The site on this HutD/Ves family protein from Burkholderiaceae poses a problem of mixed chemistry. Its strands expose small polar side chains among charged ones, a neighbouring loop is rich in arginine, and the chain ends in a leucine-bearing tail. An antibody Fv must cover the greasy parts while finding partners for the polar groups it takes out of water.

Target sequence: MKPEAAAPSSAASAAQVAVRRFEYAQLQAEPWANGNGITRTIARGSAAGHGEDTDWRVSLATLNTSARFSQFAGFERTFVLLDEGAVKLRSQEVRIDAQRGQPVHFSGDLDLWSTLSTAPVNALNVMTRRGRCGSSVSVLSGSSSIAAAPIRLLIGLSGQWSVRGGMLDGVLLGPLQGILIERSREPLDLVPLGAGAELISITIAPLSL

Starting Fv: VH: QVQLQESGPGLVKPSETLSLTCTVSGFSESWRSDHWVRQAPGKGLEWLGVIKNGSVTVYNTPFTSRLTISVDTSKNQFSLKLSSVTAADTAVYYCARVTVEEGQHWGQGTLVTVSS VL: EIVLTQSPDFQSVTPKEKVTITCRASQSVSSSLHWYQQKPDQSPKLLIKHTSQSASGIPSRFSGSGSGTDFTLTINSLEAEDAATYYCQQSGSERVTFGQGTKLEIK

Modelled complex:
């Protein structure tokens, strides 16, 4: 018995831009072990040619109550509160305050307690393995041009957005609708279709230094 | 276009603290890693440490007791302090910034001589 | 600490020749190995990132290969301007290290 050869398909996939659409409601909910929240993984992956471990993960969390924040040793984190309210992350030496739509960055090694001004709240988490990948997370409110990237996620936060350029021309994103773009070689234009629209742009790339 | 420039005294006395600042001009992303690298005359490159996103530091093991890397976000600057210097700390010191979107940028380097 | 050992330390080369420089890591860095060129009195310049990806603006005669612990920088058809010192560098752990350098001179 011999395995099916995948050489032609693999070669085409390695050279090709990959695009996957997703919506929040369709993501599988995974309760936390401590019962204080839920995680919905949007995407995860490794740097090209790296083993089977996850080098990056993008997820949406529902925080049900103030609690100890999960530690992810060896990862850098970006946290974006998606709902009105505030989340305070504290230790004896660290103070991090998160407001809706304002990314905060911190080490996954930190042992933090979260305090919620309201509950439940939803938040975006972007994690990258220290030394292998980095991330850039922005919340956009006006027309923007974004550069090509090895990995890009776009997630509507409010209003409607049009993606323009290349093979993605005309793609529309409403609240909590998104696309994952891999191996993009061309810039994209992002255009809000009304006042007050907000879009989360996530770029993940391998780091060299 | 992002540009980096090191500044600080070129001469430091033994046992004192070497202090350098890297000024970054041009637009820069919120996610960044800011590095210091040095090169003793005629020798290879030696990584000293990094400050990530203005807050998380990692230092090369020989320097953990003497090295401090810090940022001033309002001035788009990051700094190096190396305490208790000796002649072995004489080197060209480079700053470098790595971002996700714009890649890697280096300063031109500045020679610091440790001498009485 | 991950130690990177380059070979050779020095090489005198005739233009148009193929040059190979190796870098061996004391433990696996997967594909997180990068190559730099440094000319006298200049900052290091990134040539190859992540084993085999050319940095922006780098001539096609430069290429990289390898994985895990054994890596190679190749210069096909050396040009006079390629006389420089070359360093490998790993980012596979939280602490960055550089190789000791390989100096290339033109005969």
């Amino acid at each position: 018995m011999k395995p099916e050869a995948a050489a032609p398909s693999s070669a085409a996939s390695a050279a090709q831009v990959a695009v996957r659409r997703f919506e929040y409601a369709q993501l599988q909910a995974e309760p936390w072990a401590n019962g204080n929240g839920i995680t919905r993984t949007i995407a995860r992956g490794s740097a090209a040619g790296h083993g089977e471990d996850t080098d990056w993960r993008v997820s949406l969390a529902t925080l049900n109550t103030s609690a100890r924040f999960s530690q992810f040793a060896g990862f850098e984190r970006t946290f974006v509160l998606l709902d009105e309210g505030a989340v305070k992350l504290r230790s004896q030496e660290v103070r991090i305050d998160a407001q809706r739509g304002q990314p905060v960055h911190f080490s996954g090694d930190l042992d933090l307690w979260s305090t919620l001004s309201t509950a439940p709240v939803n938040a975006l988490n972007v994690m990258t393995r220290r030394g292998r990948c980095g991330s850039s997370v922005s919340v956009l409110s006006g027309s923007s041009s974004i550069a090509a990237a090895p990995i890009r996620l776009l997630i509507g936060l409010s209003g409607q957005w049009s993606v323009r350029g290349g093979m993605l021309d005309g793609v529309l994103l409403g609240p909590l609708q998104g696309i994952l773009i891999e191996r993009s070689r061309e810039p994209l234009d992002l255009v809000p279709l009304g006042a007050g629209a907000e879009l989360i742009s996530i770029t993940i790339a391998p780091l060299s230094l | 276009q992002v540009q980096l420039q090191e500044s600080g005294p070129g001469l430091v006395k033994p046992s004192e603290t070497l202090s350098l600042t890297c000024t970054v001009s041009g637009f820069s992303e919120s996610w960044r890693s800011d590095h210091w690298v040095r090169q003793a005359p005629g020798k290879g490159l030696e990584w000293l440490g990094v400050i990530k996103n203005g807050s998380v530091t990692v230092y090369n093991t020989p320097f953990t007791s003497r090295l401090t890397i810090s940022v001033d976000t309002s001035k788009n600057q990051f700094s190096l302090k190396l305490s208790s210097v000796t002649a072995a700390d004489t080197a060209v010191y480079y700053c470098a910034r790595v971002t996700v979107e714009e890649g890697q940028h280096w300063g031109q380097g500045t020679l610091v001589t440790v001498s009485s | 600490e991950i130690v990177l050992t380059q070979s050779p330390d020095f090489q005198s080369v005739t233009p148009k020749e193929k040059v190979t420089i190796t870098c061996r890591a004391s433990q696996s860095v997967s594909s997180s190995l990068h190559w730099y060129q440094q000319k006298p009195d200049q900052s290091p310049k990134l040539l190859i990132k992540h084993t085999s990806q050319s940095a922006s603006g780098i001539p096609s005669r430069f290429s990289g290969s390898g994985s895990g612990t054994d890596f190679t920088l190749t210069i096909n058809s050396l040009e006079a301007e390629d006389a420089a010192t070359y360093y490998c560098q790993q980012s596979g752990s939280e602490r960055v290290t550089f190789g000791q350098g390989t100096k290339l001179e033109i005969k």

All structures and effects on binding were computed rather than measured, and may be mistaken. Numbering is sequential along each chain, with binder residues marked VH or VL. Each variant was built on, and compared with, the best design so far, called the working design.

## VH E29→R

VH E29→R, in CDR-H1, gave a predicted loss. The glutamate had no persistent contact with the target, and the arginine variant could not be placed reliably, so the contacts did not explain the cost of reversing this charge. The starting Fv remained the working design.

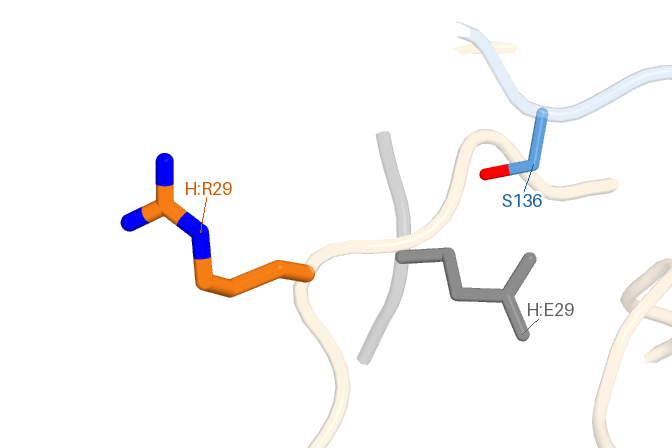
VH E29→R near target S136, with the old side chain in gray, the new one in orange and the target in blue. The close-ups each come from a single predicted structure, whose polar contacts are dashed; the text follows the consensus of the predictions, so the two can differ.

## VL V96→I

Predicted affinity was lower with VL V96→I, and valine stayed. This CDR-L3 residue lay against L209, the target's last residue. Isoleucine adds just one carbon, which may have been too much for a snug fit, though there was no dependable model of the variant complex to check.

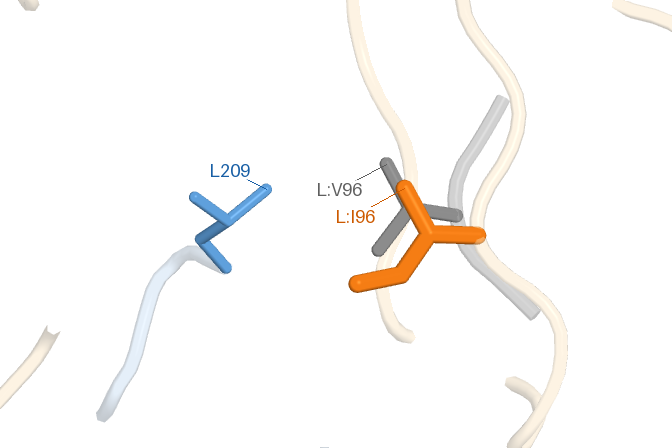
VL V96→I beside target L209.

## VH V100→Y

VH V100→Y ranked far worse and was dropped. From CDR-H3, the valine rested on target G134, S135, S136 and T203, small strand residues that let a compact side chain come close. The tyrosine variant had no convincing bound arrangement, plausibly because its long ring would hold the loop off that surface.

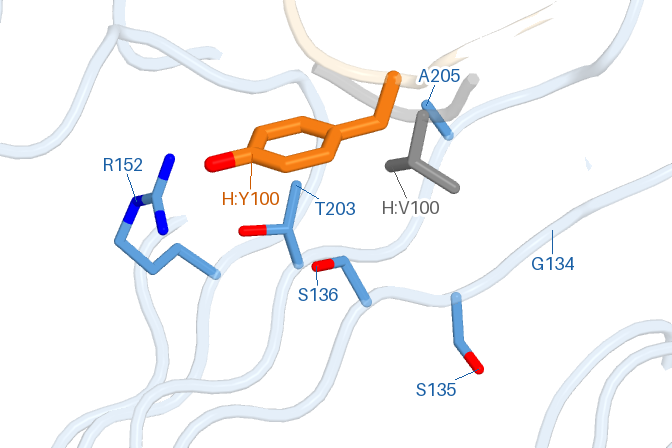
VH V100→Y laid onto the earlier design's pose, among target G134, S135, S136, R152, T203 and A205.

## VH Q104→Y and VL S91→K

Together, VH Q104→Y and VL S91→K caused a large predicted loss, and neither was kept. Both original residues held the target's tail: the CDR-H3 glutamine hydrogen-bonded to S208 and touched L209, while the CDR-L3 serine bonded to the backbone of L207. Larger replacements may have crowded out these bonds, but the variant's pose was uncertain and the two effects could not be separated.

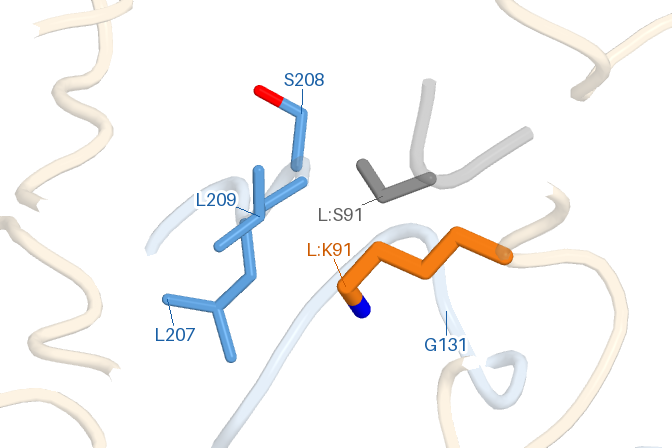
VL S91→K with target G131, L207, S208 and L209.

## VH V56→T and VL G92→Y

With VH V56→T and VL G92→Y, predicted binding was much stronger. In CDR-H2, valine had only grazed target E76 and S107. Threonine, similar in shape but carrying a hydroxyl, hydrogen-bonded to E76 and settled against it, S107 and R130. In CDR-L3, where glycine had made no lasting contact, tyrosine lay against target R132 and hydrogen-bonded to it through both backbone and side chain.

Elsewhere, VH S30 gained a hydrogen bond to target H105, and VH E101 lost its salt bridge to target R152. Either mutation could have driven the gain, and both entered the working design.

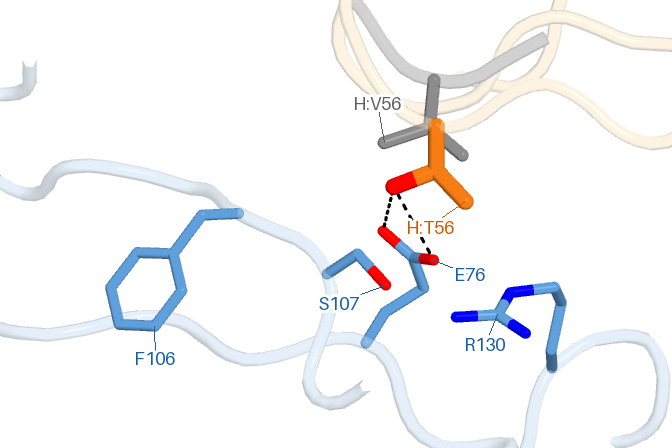
VH V56→T among target E76, F106, S107 and R130.

## VH A96→V and VL S93→R

The variant carrying VH A96→V and VL S93→R ranked worse and was set aside. Valine, at the base of CDR-H3, made fuller contact with target L209 than alanine had, while VL position 93 engaged nothing steadily with either residue. However, VH H35 lost its hydrogen bond to the L209 backbone, and VH T56 came away from target E76. The added bulk may have shifted the tail at the expense of polar contacts.

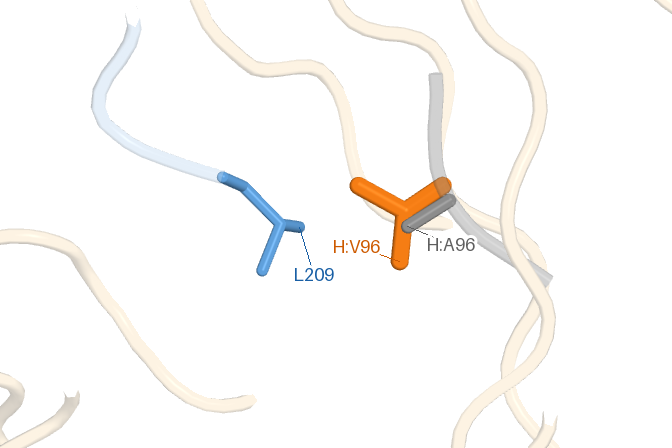
VH A96→V next to target L209.

## VH T56→F and VL S31→Y

Predicted binding weakened with VH T56→F and VL S31→Y, so neither was retained. Phenylalanine still touched target R130 but gave up E76 and S107, having no hydroxyl to offer the carboxylate. In CDR-L1, tyrosine reached target H50, where serine had only brushed target A48. Hydrogen bonds from VH S30 to target H105 and from the VL Y92 side chain to target R132 also went, and these losses apparently outweighed the new contact.

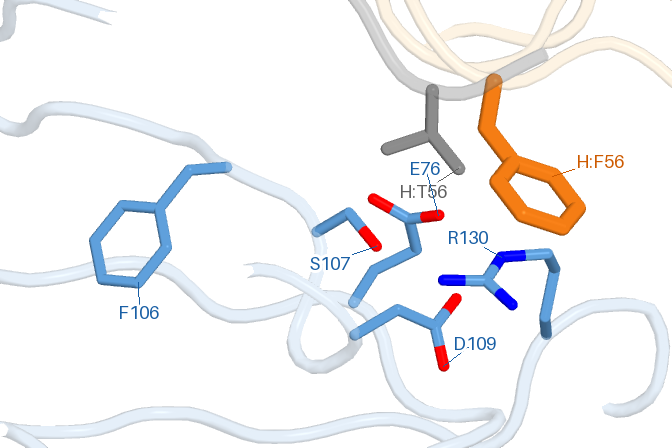
VH T56→F with target E76, F106, S107, D109 and R130.

## VH W31→Y and VH V58→T

VH W31→Y with VH V58→T left predicted affinity about the same, and the working design stood. The CDR-H1 tyrosine covered target H105, G134 and S135 as tryptophan had, though it missed L207, suggesting that either aromatic could serve. VH position 58 skimmed target R130 before and after, and the hydrogen bond to H105 passed from VH S30 to VH N53.

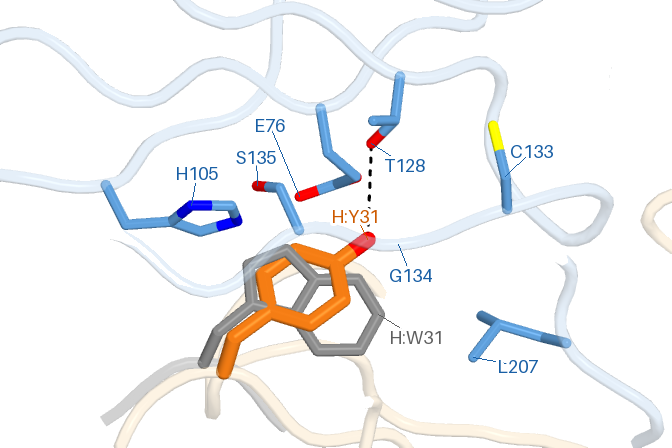
VH W31→Y and nearby target residues, including H105, G134, S135 and L207.

## VH V58→Y and VH E101→T

A large predicted loss followed VH V58→Y and VH E101→T, and both were discarded. The CDR-H2 tyrosine leaned on target R130 and hydrogen-bonded to it, but nearby VH T56 lost its hold on target E76 and R130. In CDR-H3, threonine gave up the glutamate's hydrogen bond and packing with target T203 and scarcely reached S136. New VL contacts with the target's tail and G131 did not compensate. The tyrosine may have displaced its neighbour, although it was never tested alone.

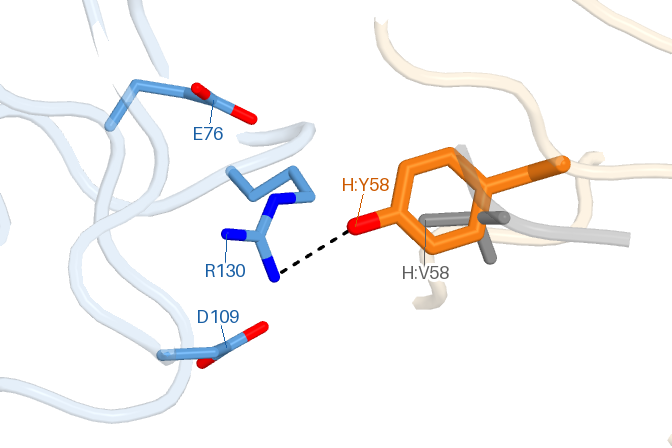
VH V58→Y near target E76, D109 and R130.

## VL H34→Q and VL Y92→F

Predicted affinity was far lower with VL H34→Q and VL Y92→F, which were not kept. The CDR-L1 glutamine reproduced histidine's contacts with target S208. Phenylalanine stayed against target R132 but lost the hydrogen bonds to it, and VH K52 and T56 lost packing around target E76, although the VH E101 salt bridge returned. The missing hydroxyl was a reasonable suspect, but the pairing left that unproven.

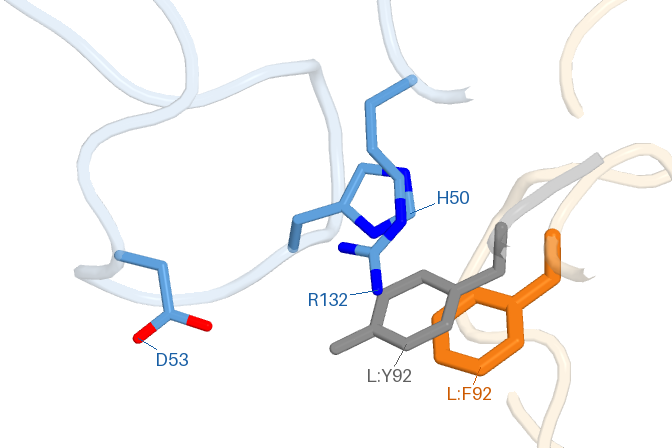
VL Y92→F with target H50, D53 and R132.

## VH S55→V

On its own, VH S55→V produced a predicted gain and joined the working design. The CDR-H2 serine had no regular partner, whereas valine lightly touched target E76, H105 and F106. A little nonpolar cover beside these rings may have helped, though such faint contacts explained the gain only in part.

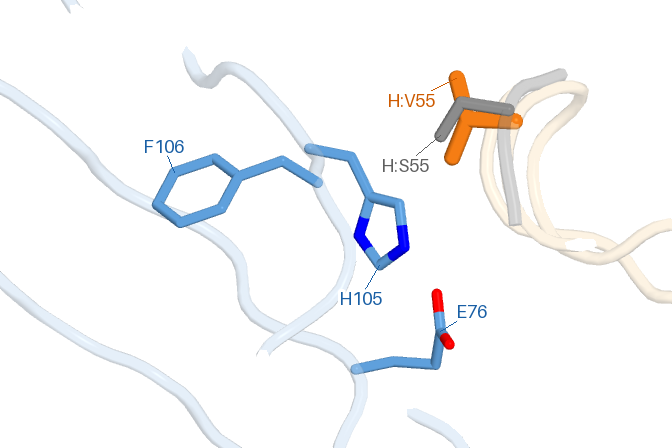
VH S55→V beside target E76, H105 and F106.

## VH S33→I and VH K52→Y

The combination of VH S33→I and VH K52→Y ranked better and was carried forward. In CDR-H1, isoleucine turned a glancing contact with target L207 into hydrophobic packing. The CDR-H2 tyrosine kept lysine's contacts with target E76 and R130, added a hydrogen bond to the G131 backbone, and removed a positive charge beside the arginine. VL S91 also gained bonds to the backbone of target G131 and R132 while losing contact with L209. Better packing and less repulsion could both have contributed.

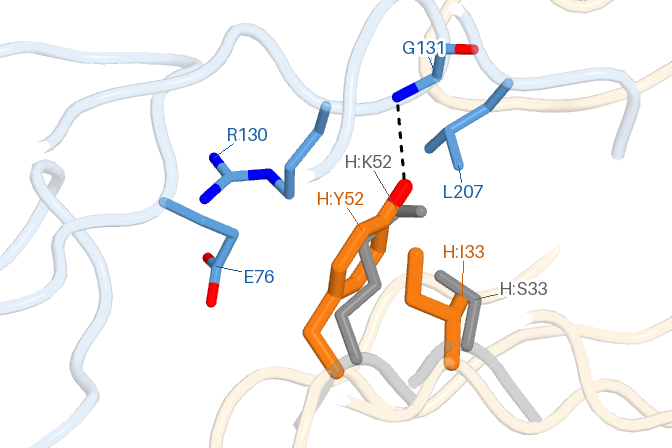
VH K52→Y and VH S33→I among target E76, R130, G131 and L207.

## VH V100→F and VL S93→Y

VH V100→F and VL S93→Y lowered predicted affinity and were left behind. Phenylalanine kept most of valine's strand contacts but lost target G134, and adjacent VH E101 lost its hydrogen bond to target T203. VH N53 also left target H105, while VL position 93 remained peripheral. As with the earlier tyrosine, a ring at VH position 100 seemed too bulky, though here it was not the only mutation.

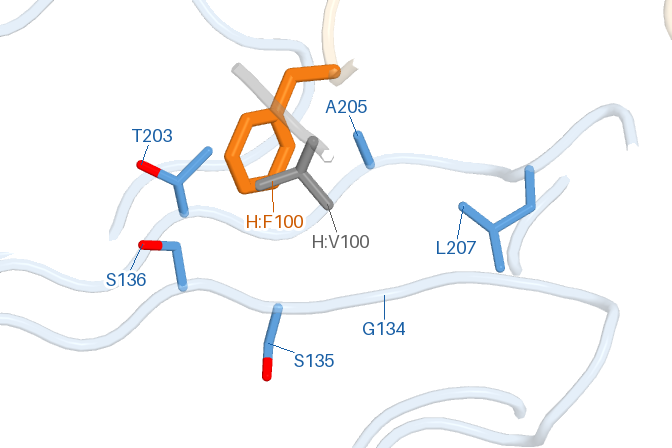
VH V100→F with target G134, S135, S136, T203, A205 and L207.

## VH E101→D

Predicted binding was essentially unchanged by VH E101→D, and glutamate stayed. In the working design it again formed a salt bridge to target R152, besides bonding to T203, whereas the shorter aspartate held no steady contact. These interactions may therefore have been worth little, perhaps because they barely repaid the cost of taking a charge out of water.

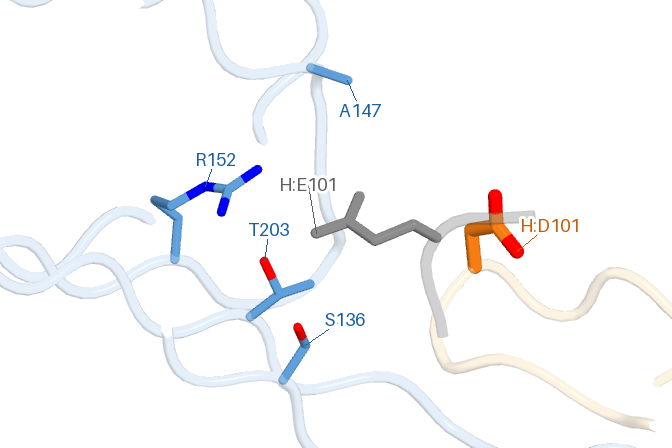
VH E101→D near target S136, A147, R152 and T203.

## VH N53→H and VL H50→M

The variant with VH N53→H and VL H50→M ranked about level and was not adopted. Histidine met target H105 just as asparagine had. In CDR-L2, methionine kept target P206 but lost L207 and S208. New hydrogen bonds, from VH E29 to target S136 and from VL H34 to the L207 backbone, may have made up the difference.

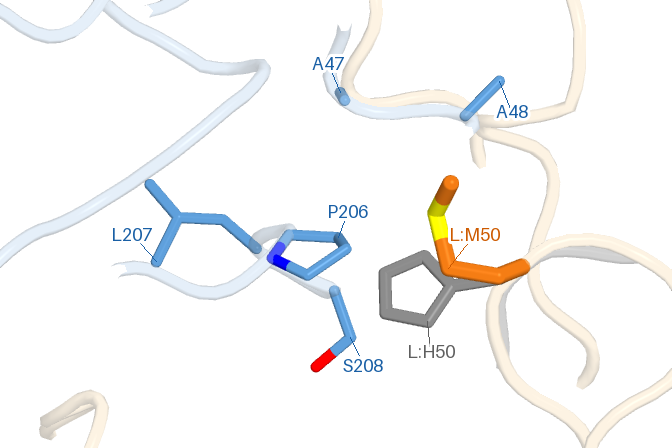
VL H50→M with target A47, A48, P206, L207 and S208.

## VH N53→S and VH V98→L

VH N53→S and VH V98→L gave weaker predicted binding, and neither was kept. Serine still touched target H105, and the CDR-H3 leucine reached target L207 as well as L209. Despite added contacts from VH S30 and E101, VL S91 lost its bonds to the backbone of target G131 and R132. Extra bulk beside the tail may again have disturbed polar contacts nearby.

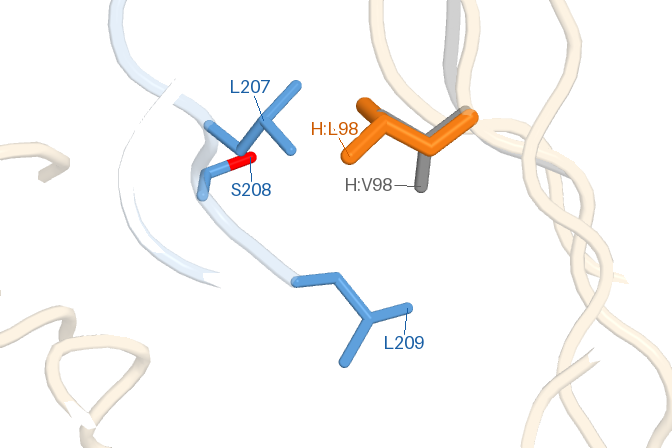
VH V98→L beside target L207, S208 and L209.

## The resulting design

The best design carried VH S33→I, K52→Y, S55→V and V56→T together with VL G92→Y. It ranked far better than the start, and its interface was modelled with confidence.

Final Fv: VH: QVQLQESGPGLVKPSETLSLTCTVSGFSESWRIDHWVRQAPGKGLEWLGVIYNGVTTVYNTPFTSRLTISVDTSKNQFSLKLSSVTAADTAVYYCARVTVEEGQHWGQGTLVTVSS VL: EIVLTQSPDFQSVTPKEKVTITCRASQSVSSSLHWYQQKPDQSPKLLIKHTSQSASGIPSRFSGSGSGTDFTLTINSLEAEDAATYYCQQSYSERVTFGQGTKLEIK

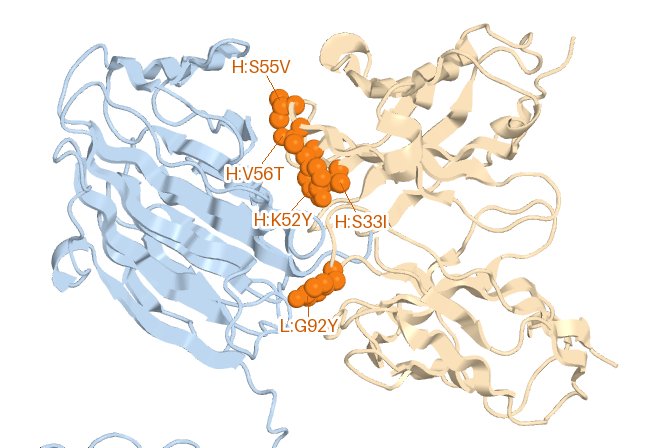
The whole final complex, with the target in pale blue, the binder in pale orange and side chains that differ from the start as orange spheres.

## What this target wants

The predictions favored a close fit around the target's tail, shared between the two chains. VH I33 met L207, while VH V98, framework VH W106 and VL V96 surrounded L209 with nonpolar surface. VH H35 and Q104 and VL H34, Q89 and S91 supplied hydrogen bonds, mostly to the tail's backbone.

Around target E76 and the R130–R132 loop, they favored neutral side chains able both to pack and to hydrogen-bond: threonine at VH 56 and tyrosine at VH 52 and VL 92, though each arrived with a second mutation. VL E94 provided a countercharge for R130. On the strands, the preferred residues were compact valines at VH 55 and VH 100, with either tryptophan or tyrosine at VH 31. The salt bridge from VH E101 appeared dispensable.

The main thing to avoid was bulk where the fit was already close. Variants with a ring at VH 56, 58 or 100, or with larger residues around the tail at VH 96, 98 or 104 or VL 91 or 96, all ranked worse. Several of them made new contacts while losing existing hydrogen bonds, so the predictions favored added packing that left the polar contacts with E76, the arginine loop and the tail intact.